# A nanobody against YuzB

The target is YuzB, a small UPF0349 family protein from Bacillales. The site comprises two helical stretches, the loops beside them and the N-terminus. All structures and binding outcomes here come from computational prediction, not measurement.

Target sequence: MNPMIEFCVSNLAHGSQEARAILEKDPNLDVLEYGCLSYCGTCMESLFALVNGEVVMGETPAELVENIYTFIEENPMF

Starting nanobody (VHH): QVQLVESGGGVVQAGGSLRLSCAASGSSFTIYIMAWYRQAPGNVRRLVAAIGTIYGKTNYEDSVRGRFTISRDNAENTVSLQMNSLKPEDTAIYYCNVEAADRERGTLLDSWGQGTQVTVSS

Co-folded model of the target and the binder:
């Protein structure tokens, strides 16, 4: 099963869209988008996504992508 | 910016094989996805095959599945496309594509090679 990456629509508008665009090209990842992920109010100062339900943040799109891949590598699963 | 150098294209008879290679060079980048696209005359550029860094999973266009094999060498930052059982409809310019991050600038990079011609004659 591929790692699931979930983006919040509000955070995409805040700047995480560039990270989503690159991750969508990775055949190893399932990338999803939702209108609200319960974290919008608490994480609006950073770019973020959920990786298998866990929050991963970054200050730039490149940092977010790096942190997502690092999280997956450090938390190997299915 | 990541520089990409493609090689291995040429002219081959139908049923033949070719191996394309693409080497990525530069400093201060991390490559996440390597892919091959192709563009036949009068058509849009389309994905042929992609390979990710995590788990090494691959994706192929349906028309090449079972005939083409994408692989990557992380030590050399090289992606290859083994093309077997070539058909005239595989004739196209083949482009190497890399999705990477520039750690020094904090930016994402979508880099493309110059393209290599593959011509399959009947």
């Amino acid at each position: 099963m591929n790692p699931m990456i979930e983006f919040c629509v509000s955070n995409l508008a805040h700047g995480s869209q560039e990270a989503r665009a690159i991750l969508e090209k990775d055949p190893n990842l399932d990338v999803l988008e939702y209108g609200c992920l319960s974290y919008c109010g608490t994480c609006m100062e950073s770019l973020f996504a959920l990786v298998n339900g866990e929050v991963v943040m970054g200050e730039t799109p490149a940092e977010l992508v790096e942190n997502i891949y690092t999280f997956i590598e450090e938390n190997p699963m299915f | 910016q990541v520089q990409l150098v493609e090689s291995g294209g040429g002219v081959v008879q139908a049923g033949g094989s070719l191996r394309l290679s693409c080497a990525a060079s530069g400093s201060s980048f991390t490559i996440y996805i390597m892919a091959w696209y192709r563009q036949a005359p009068g058509n849009v550029r389309r994905l042929v095959a992609a390979i990710g860094t995590i788990y090494g999973k691959t994706n192929y266009e349906d028309s090449v599945r079972g005939r083409f094999t994408i692989s990557r060498d992380n030590a050399e930052n090289t992606v290859s496309l083994q093309m077997n059982s070539l058909k005239p409809e595989d004739t196209a310019i083949y482009y190497c594509n890399v999705e990477a991050a520039d750690r020094e600038r904090g930016t994402l990079l979508d880099s493309w090679g110059q393209g290599t011609q593959v011509t399959v004659s009947s």

Numbering is sequential along each chain, with no antibody scheme applied. Every mutation is in the binder. Each variant is built on and compared with the template, the best design so far.

## The CDR2 and CDR3 contacts

Our model suggests that Y55W does not affect recognition of the target. The binder's Tyr55, in CDR2, rests against target Pro3 and Asn28. The larger tryptophan keeps Pro3 and trades Asn28 for Ile72, apparently an even exchange. The template stays.

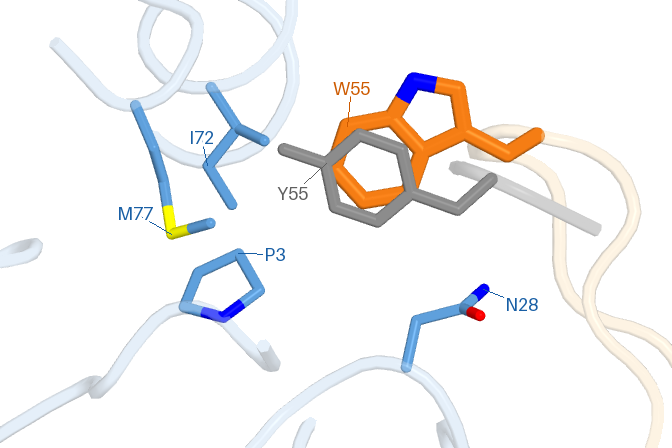
Y55W with target Pro3, Asn28 and Ile72, showing the old side chain in gray, the new one in orange and the target's residues in blue. The close-ups each come from a single predicted structure, whose polar contacts are dashed; some don't hold up in repeat predictions, and the text doesn't count them.

Grafting T58D/D110V onto the template loosens its predicted grip, and the variant cannot be placed reliably. Thr58 in CDR2 only grazes target Pro27, whereas Asp110 in CDR3 forms a salt bridge with target Lys25. Valine cannot pair with that charge, a plausible cost, though the new aspartate at 58 may contribute.

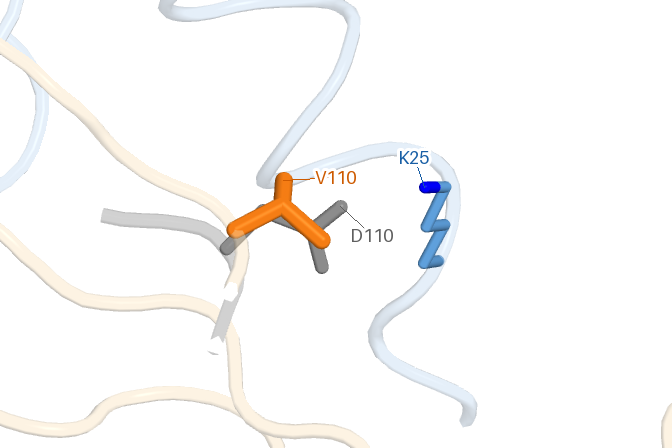
D110V beside target Lys25.

Engineered into CDR3, E99W/R103Y weakens predicted binding and leaves the pose uncertain. The binder's Glu99 lies against target Ile22 and pairs with Lys25, while its Arg103 pairs with target Glu66. Neutral aromatic rings can make neither salt bridge and need more room.

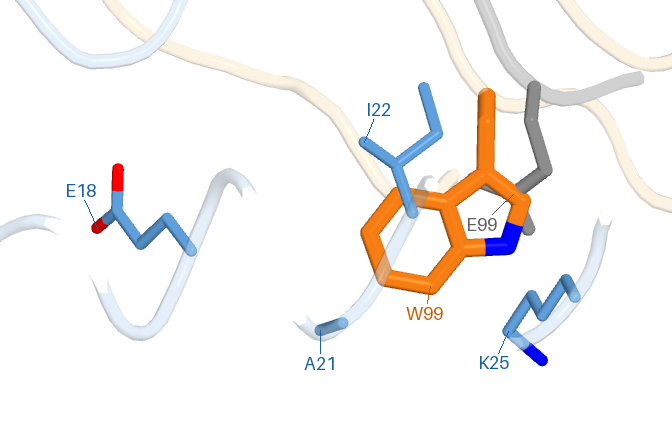
E99W among target Glu18, Ala21, Ile22 and Lys25.

If the binder undergoes I54L, the complex is expected to form about as readily. Both isomers at this CDR2 position contact target Tyr69 and Ile72 and keep a backbone hydrogen bond to Asn28. Either branching pattern seems to suit this greasy patch, and the template is unchanged.

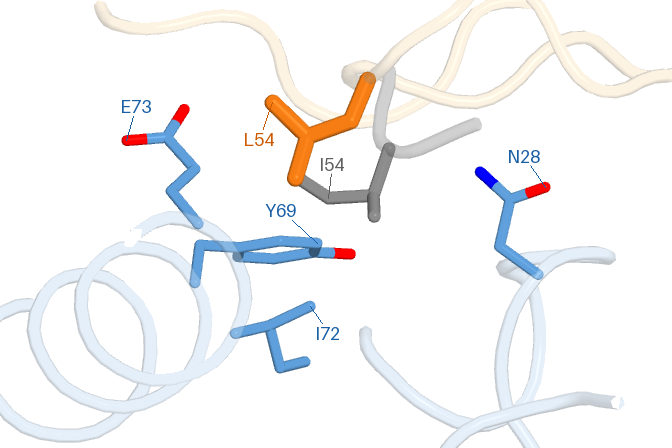
I54L with target Asn28, Tyr69, Ile72 and Glu73.

In the prediction, G52D/G106L appears to compromise binding, and no dependable pose emerges. Gly52 in CDR2 skims target Asp26, Pro27 and Asn28, and Gly106 in CDR3 skims target Thr60 and Ala62. An aspartate at 52 could crowd that loop and repel Asp26, but the two mutations are not tested separately.

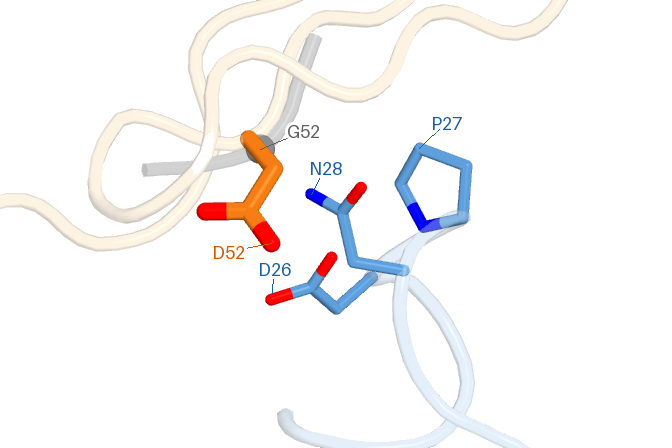
G52D, laid onto the earlier design's pose, near target Asp26, Pro27 and Asn28.

The binder bearing I54L/E99D is predicted to stick about as well as the template, which is retained. The shorter Asp99 still touches target Ile22 and bridges to Lys25, suggesting that charge matters more than length here. Leu54 adds side-chain contact with target Asn28 and Glu73, and the binder's Ala101 settles against target Ala62, with no net benefit.

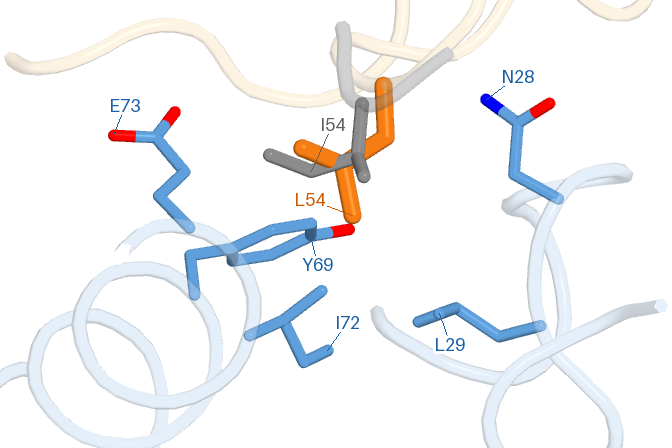
I54L surrounded by target Asn28, Leu29, Tyr69, Ile72 and Glu73.

The model suggests that E99F/L108A hinders recognition, and it finds no convincing placement. The binder's Leu108, in CDR3, nestles among target Glu18, Ile22, Pro61, Ala62 and Val65. Alanine would leave much of that largely nonpolar hollow empty, while phenylalanine at 99 gives up a salt bridge to target Lys25. Either could explain the loss.

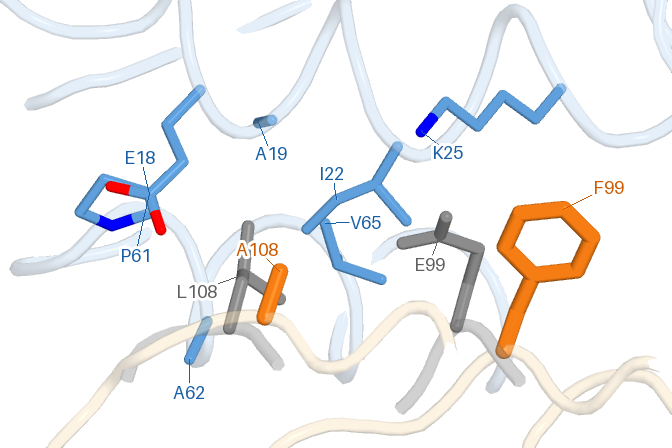
L108A and E99F with target Glu18, Ile22, Lys25, Pro61, Ala62 and Val65.

Grafting A101S/R103G into CDR3 leaves the predicted grip about unchanged, and the template stays. Ala101 only brushes target Ala62, but glycine at 103 removes the salt bridge to target Glu66. That bridge may be dispensable, although the variant's uncertain pose makes this a tentative reading.

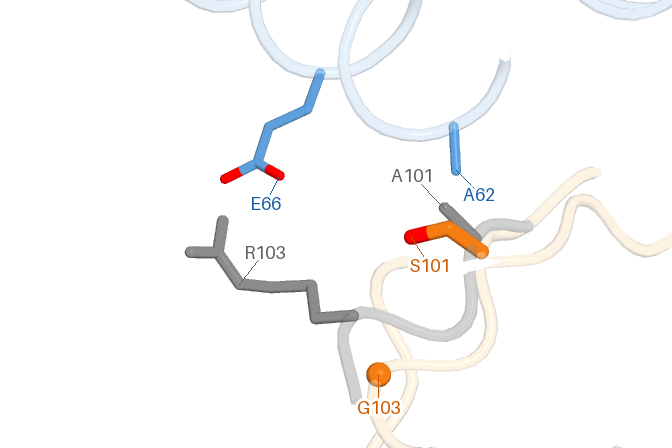
A101S and R103G near target Ala62 and Glu66.

## CDR1 and the surrounding loops

Engineered into CDR1, I33V tightens predicted binding, and this variant becomes the template. The binder's Ile33 touches target Ile22, Lys25 and Asp26. Valine, one carbon smaller, keeps Lys25 and Asp26 but lets go of Ile22. The contacts alone do not explain the gain, though a smaller side chain may ease a tight fit.

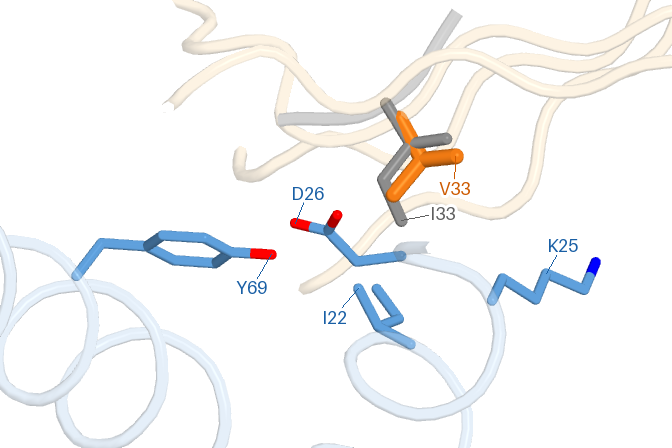
I33V with target Ile22, Lys25, Asp26 and Tyr69.

If the binder undergoes Y32M, the complex is expected to form less readily, and its geometry becomes doubtful. Tyr32 in CDR1 lies against target Val65 and Tyr69. Methionine is hydrophobic but flexible, and probably cannot reproduce the fit of that flat ring against the helix.

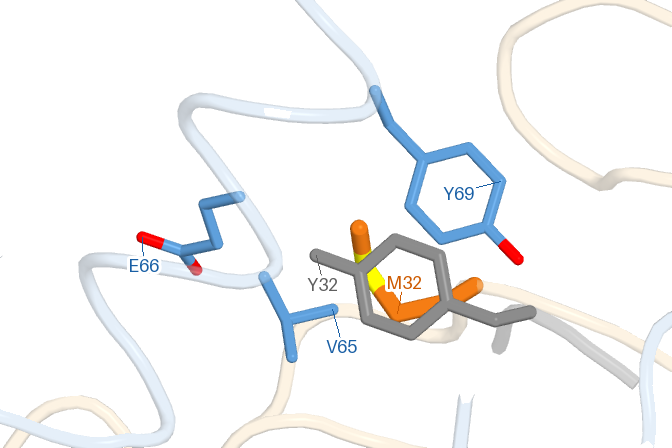
Y32M beside target Val65, Glu66 and Tyr69.

By the model's account, Y32P/L108F compromises binding severely, leaving no trustworthy pose. Proline removes the ring that meets target Val65 and Tyr69 and constrains the CDR1 backbone. Phenylalanine may overfill the hollow that Leu108 occupies between the target's helices. Their shares of the loss are unknown.

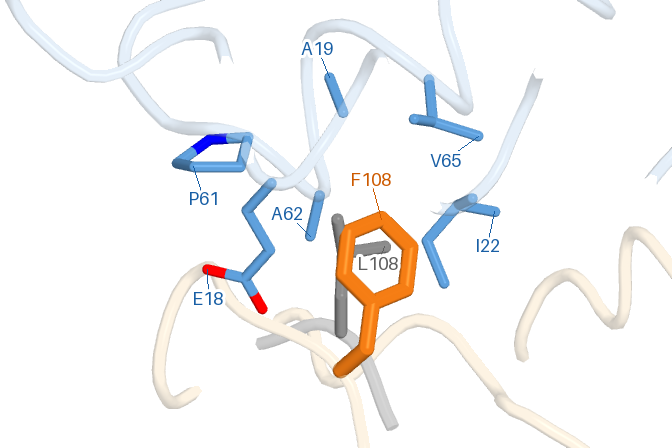
L108F among target Glu18, Ile22, Pro61, Ala62 and Val65.

The binder bearing K57S/E99W is predicted to stick far worse than the template and cannot be positioned with confidence. Lys57 in CDR2 hydrogen-bonds to target Asn2, lies along Pro27 and Asn28, and makes a backbone hydrogen bond to Asn28. Serine is probably too short to cover that span, and tryptophan at 99 again forfeits a charge pair with target Lys25.

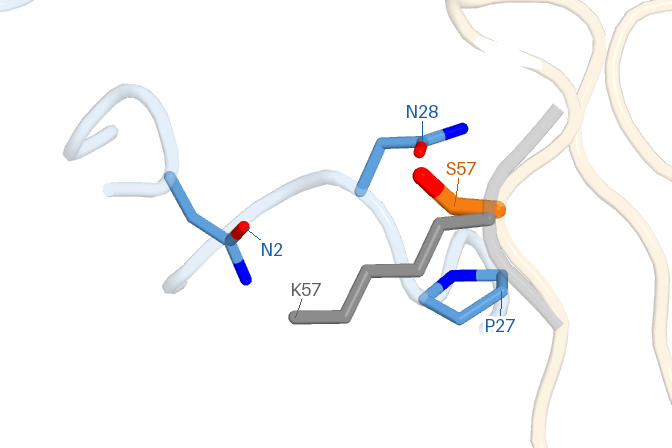
K57S, laid onto the earlier design's pose, near target Asn2, Pro27 and Asn28.

Our model suggests that N97Q hinders recognition and makes the pose unreliable. Asn97, at the base of CDR3, has only glancing contact with target Lys25, so lost contacts explain little. The extra methylene might disturb the loop or the neighboring salt bridges.

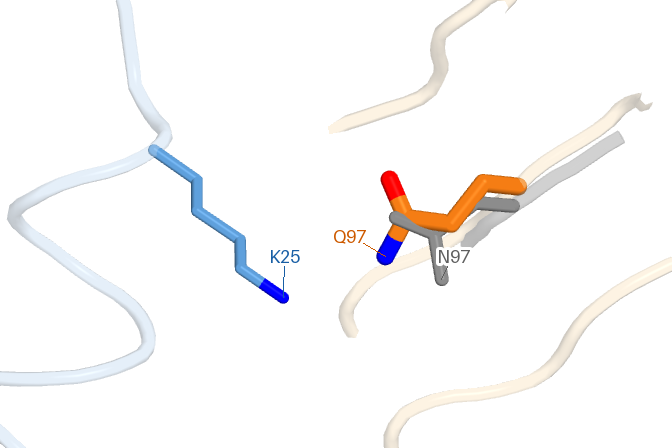
N97Q beside target Lys25.

Grafting Y32W/I51V onto the template loosens its predicted grip. Trp32 keeps tyrosine's contacts with target Val65 and Tyr69 and adds Glu66. In CDR2, Val51 grazes target Pro27 as isoleucine does, but the binder's Lys57 slips off that proline. A small shift of the binder may outweigh the added surface, and either mutation could cause it.

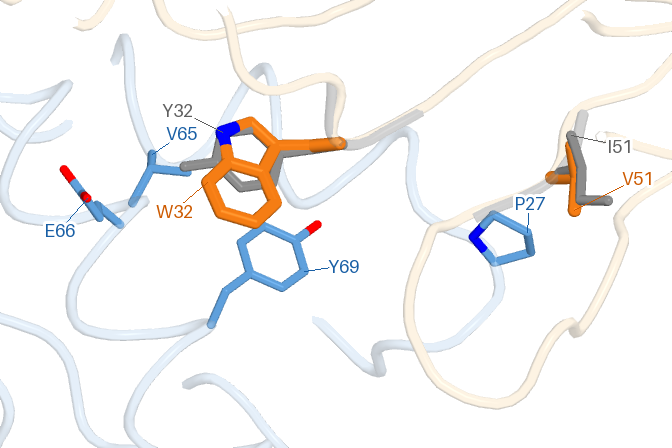
Y32W and I51V with target Pro27, Val65, Glu66 and Tyr69.

Engineered into the template, Y55P/E99R greatly weakens predicted binding, and no credible pose results. Proline removes the aromatic contact with target Pro3 and Asn28 and may distort CDR2. Arginine replaces an acid facing target Lys25 with a positive charge, likely turning attraction into repulsion.

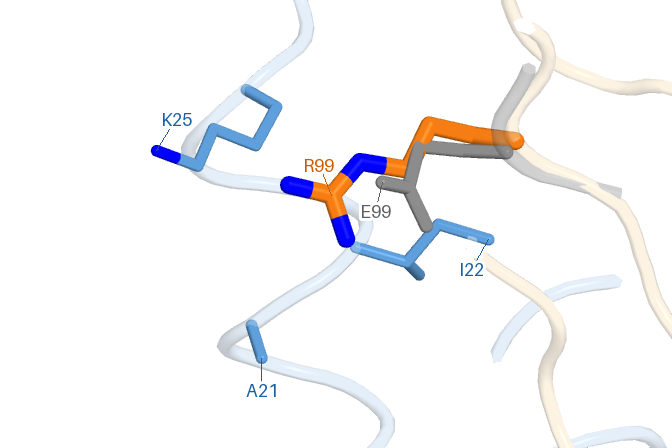
E99R near target Ala21, Ile22 and Lys25.

## Around target Asn28

If the binder undergoes I54L/G106R, the complex is expected to form far more readily, and both mutations enter the template. Leu54 keeps target Tyr69 and Ile72 and adds Asn28, while the binder's Gly52 and Tyr55 gain backbone hydrogen bonds to Asn28. Arg106 lightly touches target Thr60 and Ala62, as glycine does, and also reaches Glu66, bringing positive charge to an acidic helix. I54L alone is neutral on the starting design, which hints at a role for arginine, but neither mutation is isolated on this template.

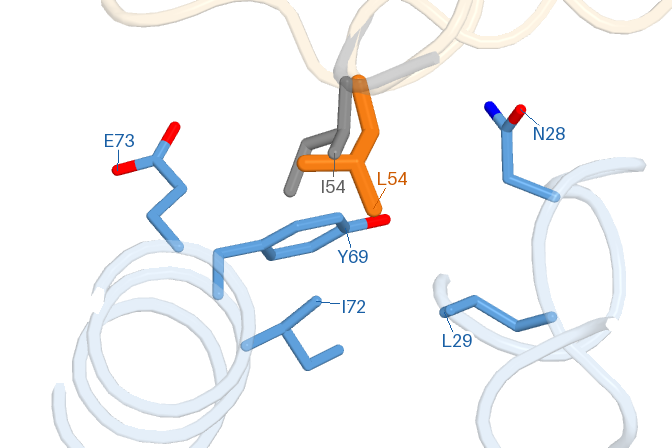
I54L with target Asn28, Leu29, Tyr69, Ile72 and Glu73.

In the prediction, L54N/K57M appears to compromise binding heavily. Polar Asn54 abandons leucine's contacts with target Asn28, Tyr69 and Ile72 and merely brushes Glu73. Met57 still touches target Asn28 but loses Pro27 and lysine's hydrogen bonds to Asn2 and Asn28. The backbone bonds from the binder's Gly52 and Tyr55 to Asn28 also vanish, suggesting that CDR2 as a whole is unseated.

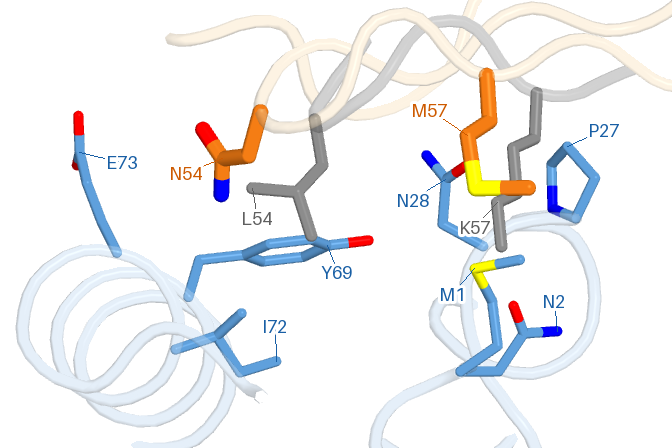
K57M and L54N with target Asn2, Pro27, Asn28, Tyr69, Ile72 and Glu73.

The binder bearing T53V/Y55W is predicted to stick better than the template, and both mutations are kept. Val53, like threonine, only skims target Asn28. Trp55 loses the backbone hydrogen bond to Asn28 but now spans target Pro3, Asn28 and Ile72. On the starting design, Y55W is neutral and gives up Asn28 to reach Ile72, so the altered CDR2 may seat the larger ring better. Valine's contribution cannot be separated.

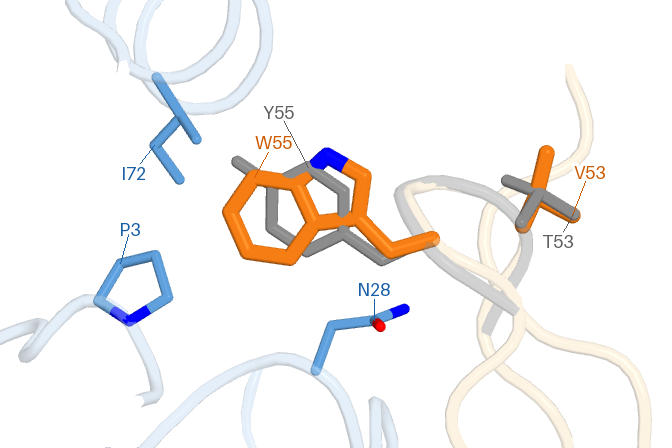
Y55W and T53V with target Pro3, Asn28 and Ile72.

## The resulting interface

The best design carries I33V/T53V/I54L/Y55W/G106R. It is predicted to bind far better than the starting nanobody, with a confidently modelled interface.

Final sequence: QVQLVESGGGVVQAGGSLRLSCAASGSSFTIYVMAWYRQAPGNVRRLVAAIGVLWGKTNYEDSVRGRFTISRDNAENTVSLQMNSLKPEDTAIYYCNVEAADRERRTLLDSWGQGTQVTVSS

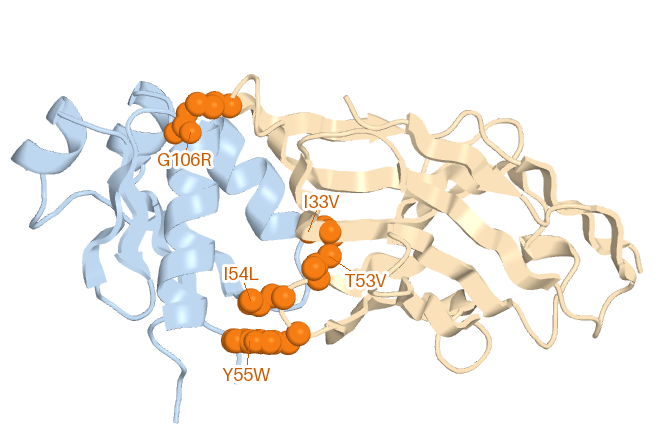
The final complex, with the target in pale blue, the binder in pale orange and the side chains that differ from the start as orange spheres.

The predictions favor a CDR2 seated closely on target Pro27 and Asn28. That means glycine at 52, a branched hydrophobe at 54 against target Tyr69, and an aromatic at 55 over target Pro3, with tryptophan also reaching Ile72. A long hydrogen-bond donor, lysine, suits position 57 beside target Asn2.

Along the target's helices, they favor tyrosine at 32 against Val65 and Tyr69, a compact valine at 33 by Lys25 and Asp26, and leucine at 108 in the hollow by Ile22 and Val65. Acids at 99 and 110 should flank target Lys25. Arginine suits 106, where it pairs with target Glu63 in the final model, while the binder's Arg103 seems less important.

The changes to avoid are removing or reversing the negative charge near target Lys25, lengthening the binder's Asn97, replacing its Tyr32, resizing its Leu108, making position 54 polar, exchanging its Lys57, and putting proline at 32 or 55. Most of these warnings rest on paired mutations, so they are firmer for the combinations than for any single position.